Reviewing a minibinder against a metallopeptidase domain-containing protein

The starting design is a helical minibinder of 90 residues. It lays its second helix across a largely hydrophobic face of helices and strands on the target, a metallopeptidase domain-containing protein from a marine sediment metagenome, while its first and third helices touch the margins.

Target sequence: MKILAKIPSQIKIGALRANVTIVPYIHADDNFRGLFNQRTEELQIDNQLGGRARDMTFLHEILHMIAINYELGENESDVSRLANGIFEFLYYGLGIELDWSDISGTP

Starting design: MSKKEKYEAKLDYYADKLFELLKGEKNKEKTYYGMLIALIFLAIMKQHPEKAEEIIDILIEAFKKVFEPETLEKVKEILKEMLDELKKIQ

In silico complex, binder last:
């Protein structure tokens, strides 16, 4: 397998929108993080991330968008656990790979 | 409307129905997990309309691991109706 799932440059979840970009500095202290900013409608991924770390960080930020839009509440540890589990299911279980080729700033 | 626009409009319509059902699930973690799984697979169906039936089958199998039988049957009804409507466009 398999299927390349292309990351869209704009994400829509209910009323939320996010422009997806890879940028040089989000979390200088953490180094490998993402950020969904509801006010600016930006979903940013650190350009130092590669491979699985980038994919899992993207899923992590998507989970925050879902939690916000549907008022589910969130716990960072639970979101990380879910993002890791979904990544493993997609990649190892189904052979689905995230394709970042359309995203601005992709190294 | 083009075939692509009809397909995406139907997919959005059934996605909304599915998410309203999932929002009603009492267990928050199941709701969270189900919505993320659904979002990912619906996005893949937009990109690969020719694989819609295969993807819906996989989605149903994933949801069997998450939901109680009553909820699962309602989810299956929505997904099967969606597949039937999507096939009419293809």
């Amino acid at each position: 397998m398999k299927i390349l799932a292309k990351i869209p440059s704009q994400i829509k979840i209910g009323a939320l929108r996010a422009n997806v970009t890879i940028v040089p500095y989000i979390h200088a202290d953490d180094n490998f993080r993402g950020l969904f900013n509801q006010r600016t409608e930006e979903l940013q991924i650190d350009n130092q991330l590669g491979g699985r770390a980038r994919d899992m960080t993207f899923l992590h930020e998507i989970l925050h968008m879902i939690a916000i839009n549907y008022e589910l509440g969130e716990n960072e540890s639970d979101v990380s656990r879910l993002a890791n589990g979904i990544f493993e299911f997609l990649y190892y279980g189904l052979g689905i790979e995230l394709d970042w080729s359309d995203i601005s700033g992709t190294p | 409307m083009s075939k692509k626009e009809k397909y995406e409009a139907k997919l959005d319509y059934y996605a909304d129905k599915l998410f309203e059902l999932l929002k009603g699930e009492k267990n928050k973690e199941k709701t969270y997990y189900g919505m993320l799984i659904a979002l990912i697979f619906l996005a893949i169906m937009k990109q690969h309309p020719e694989k819609a039936e295969e993807i819906i089958d996989i989605l149903i199998e994933a949801f069997k691991k998450v939901f109680e039988p009553e909820t699962l049957e309602k989810v299956k009804e929505i997904l099967k109706e969606m597949l039937d409507e999507l096939k009419k466009i293809q």

Every structure and every change in binding described here comes from computation, not experiment. Each variant is made from, and compared with, the best design so far, called the template. Target residues are marked as such, and all others belong to the binder.

The first variant, I40L, alters an isoleucine in the second helix that rests on target L90. It is predicted to impair binding, and the binder can no longer be placed reliably. Leucine is the same size and similarly hydrophobic, so the shape of this side chain probably matters.

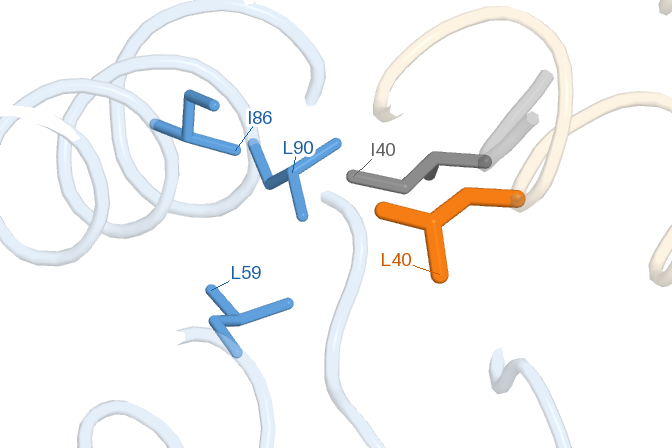
I40L near target L59, I86 and L90, with the old side chain gray, the new one orange and target residues blue. Each close-up shows one of several predicted models, with close polar atoms joined by dashes; the description keeps to bonds found in a majority of the models.

Y33F and L36G come together in the second helix, where Y33 touches target L82 and I86, and L36 meets target I62, L63, I66 and I86. Predicted binding is essentially unchanged, and the template stays. Both new residues only graze the target, while F41 gains contact with target L90, which may offset the lost packing.

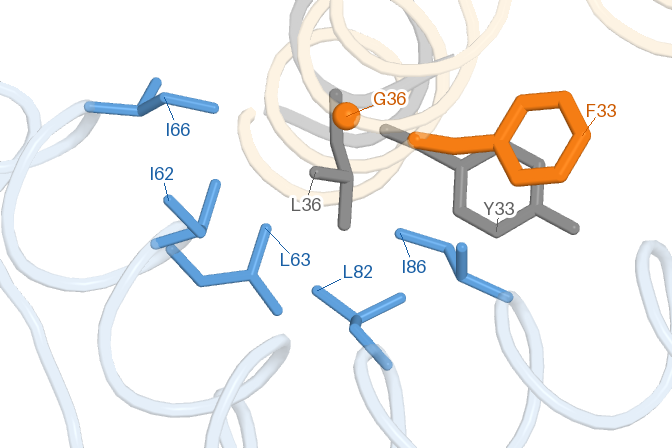
L36G and Y33F beside target I62, L63, I66, L82 and I86.

The next variant combines F19L, I44W, H48E and I58L. In the template, F19 lies against target Y70, I44 against target I3, A5 and I96, and I58 against target L94, while H48 hydrogen-bonds to the backbone of target L4. The set is predicted to impair binding and yields no dependable bound structure. Tryptophan may crowd the target's strands, but no mutation can be singled out.

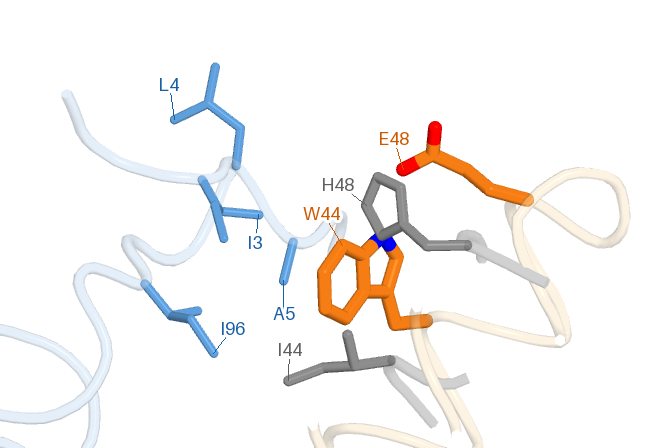
I44W and H48E with target I3, L4, A5 and I96.

L36M and L39F replace two leucines in the second helix, the first touching target I62, L63, I66 and I86, the second target I13 and I66. Together they are predicted to improve binding, and this variant becomes the template. M36 reaches target L59 in place of I66, and F39 settles among target I11, I13 and I62. A longer, flexible chain and a broad ring plausibly fill this hydrophobic region better, though their contributions are not separated.

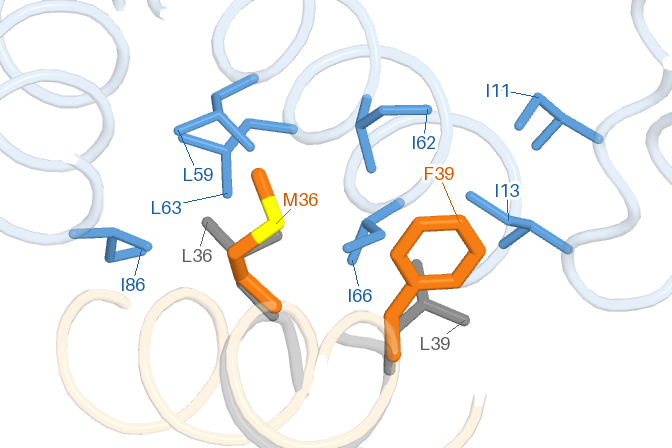
L36M and L39F among target I11, I13, L59, I62, L63, I66 and I86.

E29K, I40G, I44W and I58L are tried as a group. E29 forms a salt bridge with target R81 and touches target L82; I40 contacts target L90, I44 target I3, A5 and I96, and I58 target M1 and L94. Binding is predicted to be severely impaired, with no trustworthy placement of the binder. Reversing a charge beside arginine, putting glycine in a helix and adding a bulky ring could each contribute.

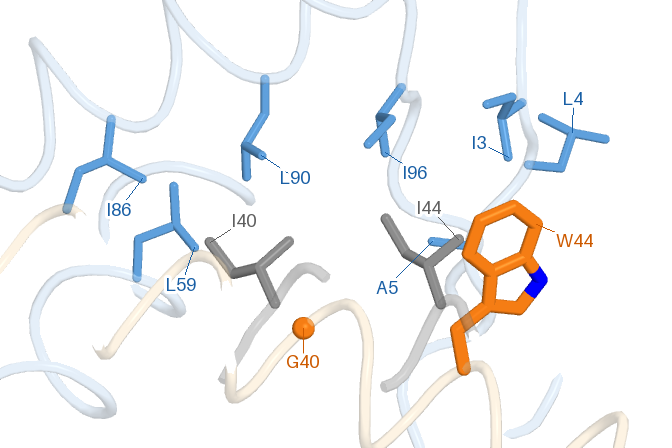
I44W and I40G near target I3, L4, A5, L59, I86, L90 and I96.

E20R reverses the charge of a first-helix residue that just brushes target Y70. The mutation is predicted to improve binding and is carried forward. R20 makes no lasting target contact in this model. Elsewhere, Y33 gains target L82 and G85 and I40 gains target I96, while H48 loses its bond to target L4 and I58 leaves target L94. These scattered shifts offer no clear explanation.

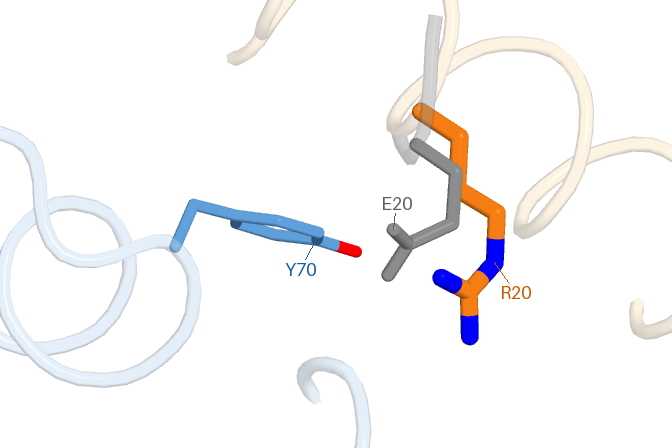
E20R beside target Y70.

I37Q puts an amide where a second-helix isoleucine leans on target F89. The prediction is impaired binding. Glutamine hardly reaches the ring, and although F41 picks up target F89 and L90, several other contacts lapse. A polar group is probably a poor partner for this aromatic surface.

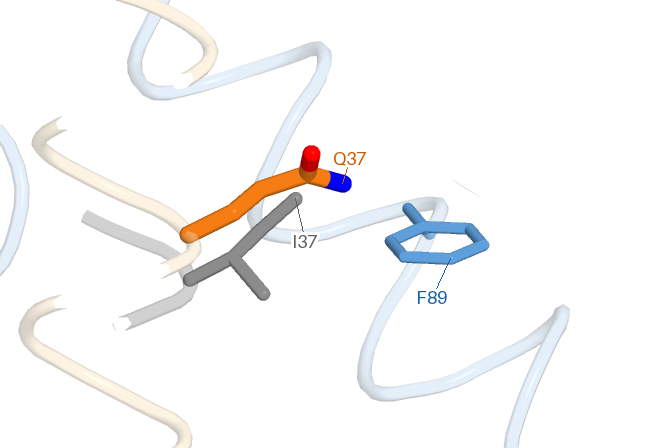
I37Q next to target F89.

F19L, now alone, replaces the first-helix ring that lies against target Y70. It is predicted to impair binding sharply. Leucine still touches target Y70, and A62 loses contact with target L94. Ring-to-ring packing may be valuable in this template, although the contacts change little for so large an effect.

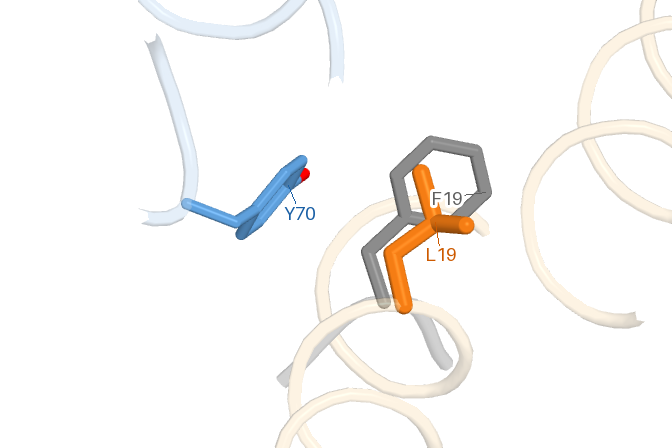
F19L against target Y70.

With I37S, the isoleucine resting on target F89 becomes a small polar residue. Modelled binding is impaired. Serine only skims the ring, and K65 also loses touch with it. As with glutamine, the likely cost is reduced hydrophobic cover for target F89.

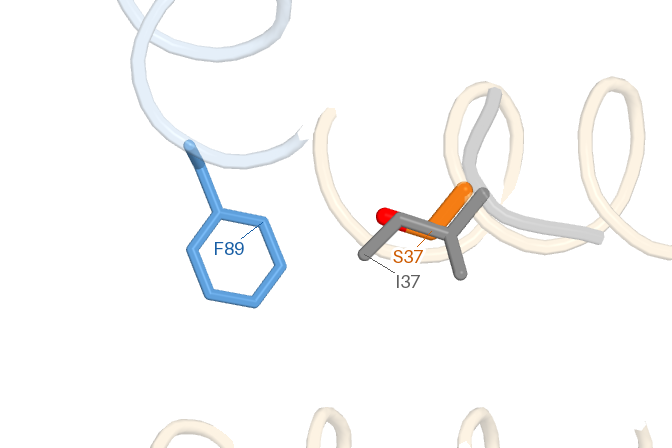
I37S next to target F89.

K65Y changes a third-helix lysine that also lies against target F89. The substitution is predicted to impair binding. Tyrosine finds no stable contact, and the packing of Y33, I40 and A62 thins. Lysine's flexible hydrocarbon stem may reach the target in a way that a rigid ring cannot.

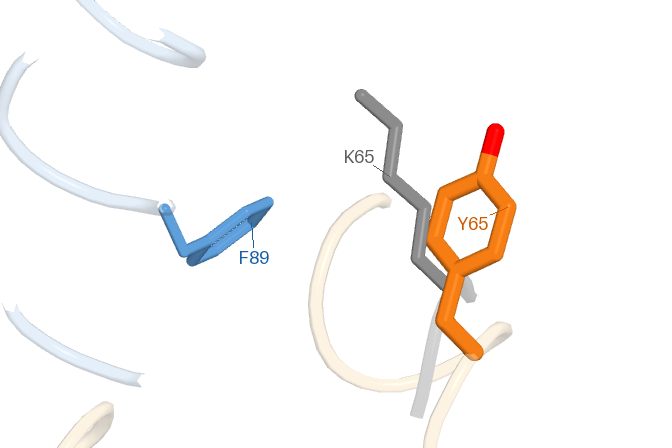
K65Y near target F89.

F41L shrinks a second-helix residue that covers target L94 and I96. Binding is predicted to stay about level, so the template keeps F41. Leucine meets both residues only lightly, while K23 gains a salt bridge with target E71 and I58 regains target L94. Such adjustments may compensate for the missing ring.

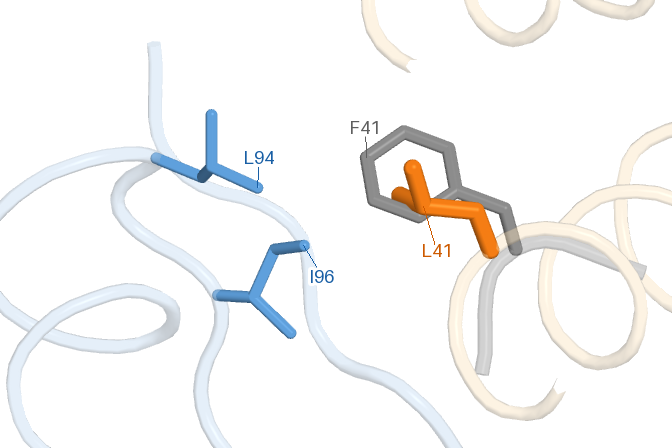
F41L with target L94 and I96.

At the end of the second helix, Q47V replaces a glutamine that lies along target K6 and hydrogen-bonds to its backbone. This is predicted to impair binding greatly, and no reliable complex emerges. Valine is short, cannot form a side-chain hydrogen bond and is less suited to helices, so it may release an anchor on the target's strand.

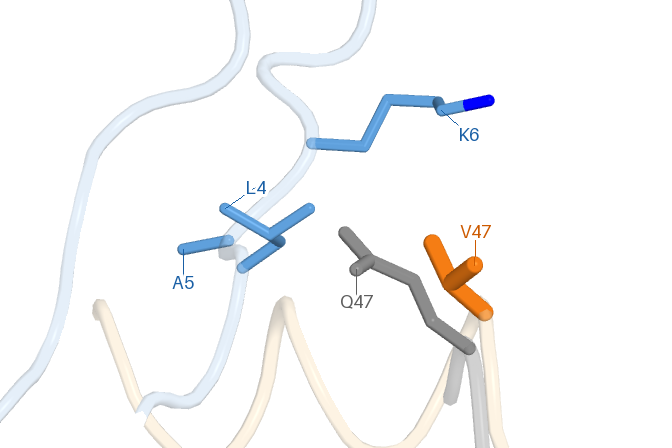
Q47V beside target L4, A5 and K6.

K23I exchanges a first-helix lysine in contact with target Y70 for a branched hydrophobic residue. The variant is predicted to impair binding. Isoleucine keeps the same partner, so the contacts do not account for the loss.

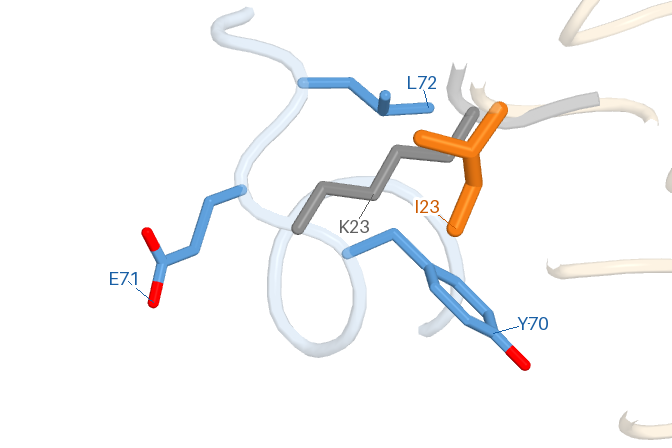
K23I near target Y70, E71 and L72.

A15Q lengthens a first-helix alanine that has no consistent contact with the target. It is predicted to improve binding substantially and joins the template. Q15 hydrogen-bonds to the backbone of target K12. Among other shifts, Y33 gains a bond to the backbone of target G85 and Y32 loses one to target G73. Glutamine probably spans a gap that alanine cannot, giving an exposed backbone group a polar partner.

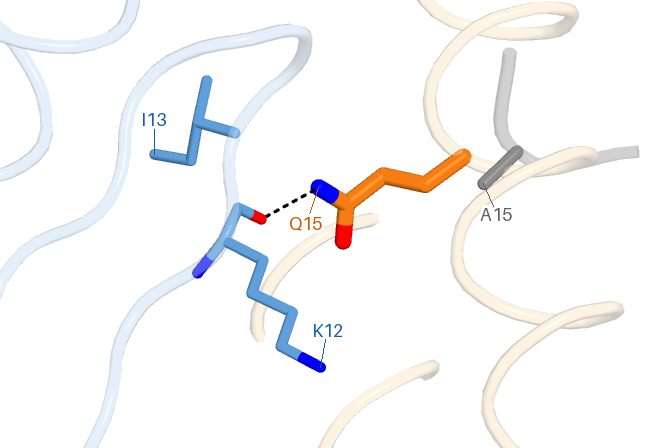
A15Q with target K12 and I13.

F19L, Y32L, Y33F and A62I together involve all three helices. Beforehand, F19 touches target I66 and Y70, and Y32 touches target L63, I66, A67, L72, E74 and L82. Y33 lies on target L82, G85, I86 and F89, bonding to the backbone of that glycine, and A62 meets target L94. The combination is predicted to improve binding and becomes the template. L19 retains target Y70, L32 retains target L63, L72 and L82, and F33 retains target L82, I86 and F89, while I62 contacts target F89. A more hydrophobic face may suit these helices, but no single mutation earns the credit. Since F19L alone is strongly unfavorable in an earlier template, its cost seems either outweighed or dependent on its surroundings.

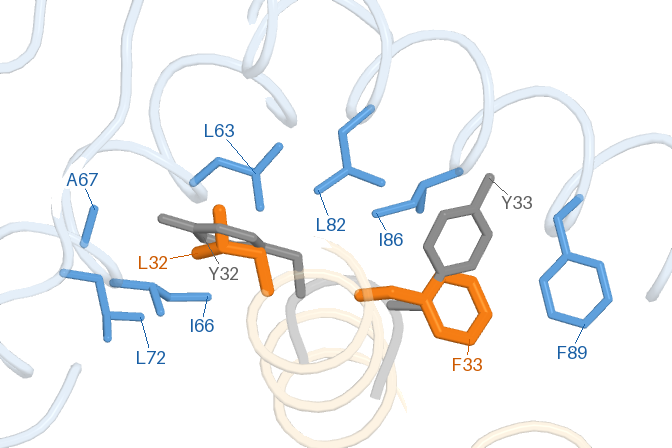
Y32L and Y33F among target L63, I66, A67, L72, L82, I86 and F89.

F39V trims the ring seated among target I11, I13 and I62. Little change in binding is predicted, and the template is retained. Valine gives up those contacts and merely grazes target I66. The ring thus seems dispensable in this setting, which the contacts alone would not suggest.

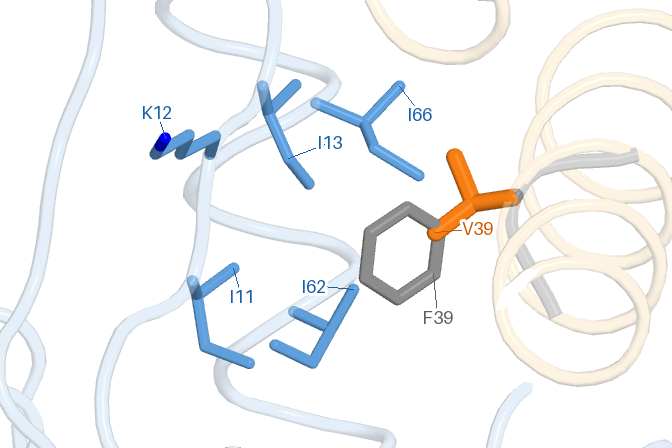
F39V near target I11, K12, I13, I62 and I66.

I37T keeps the branching of the isoleucine on target F89 but shortens it and introduces a hydroxyl. It is predicted to impair binding. Threonine holds no persistent target contact. With glutamine and serine, this suggests that the position needs a nonpolar side chain with enough reach.

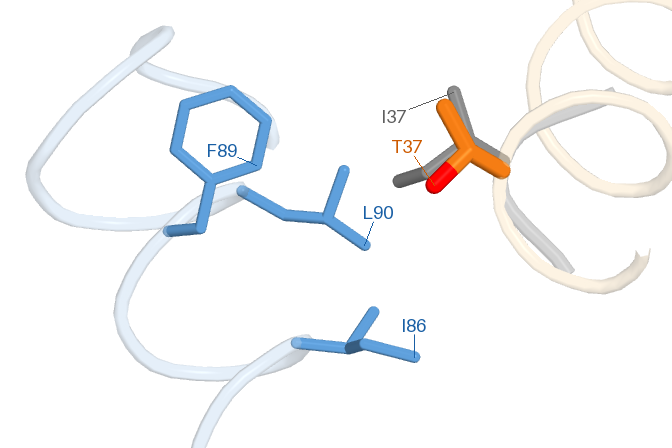
I37T with target I86, F89 and L90.

E29I and Q47W alter opposite ends of the second helix, where E29 lightly touches target L82 and Q47 holds the backbone of target K6. Impaired binding is predicted for the pair. I29 meets target D78, W47 preserves both the packing and the hydrogen bond at target K6, and the backbone bond made by K28 shifts from target G73 to L72. The contacts do not reveal which mutation is responsible.

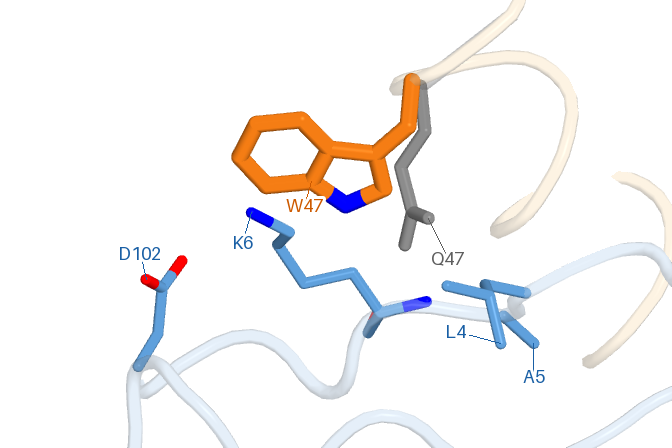
Q47W beside target L4, A5, K6 and D102.

The best design overall carries A15Q, F19L, E20R, Y32L, Y33F, L36M, L39F and A62I. It is predicted to bind far better than the starting design, with a confidently modelled interface.

Final design: MSKKEKYEAKLDYYQDKLLRLLKGEKNKEKTLFGMMIAFIFLAIMKQHPEKAEEIIDILIEIFKKVFEPETLEKVKEILKEMLDELKKIQ

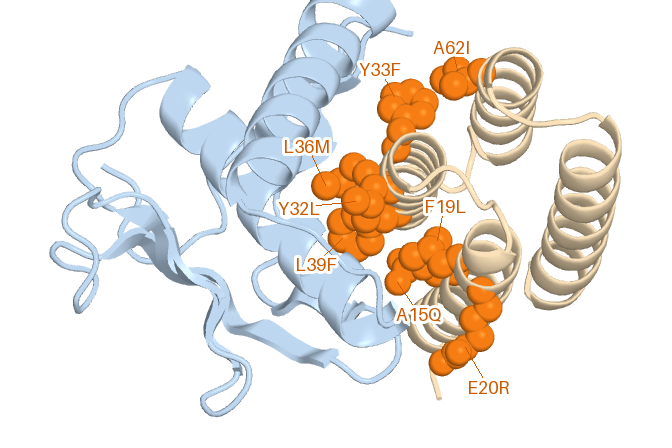
The whole final complex, with the target pale blue, the binder pale orange and side chains that differ from the start as orange spheres.

For this target, the predictions favor a hydrophobic central helix with polar anchors around it. Binder positions 32, 33, 35 and 36 cover the target's helices around L63, I66, L82 and I86 with nonpolar side chains, and I44 covers the target's strands. Isoleucine is preferred at 37, against target F89, and at 40, against target L90. The rings at 39 and 41 can each give way to a smaller hydrophobic residue at little predicted cost.

At the margins, the predictions favor glutamines at 15 and 47, reaching the backbone of target K12 and K6, along with R20 and K23 near target Y70 and lysine at 65. They disfavor polar residues at 37, leucine at 40, valine at 47, isoleucine at 23 and tyrosine at 65. Tryptophan at 44 is suspect, though tried only in combinations, and leucine at 19 is supported only alongside the mutations at 32, 33 and 62.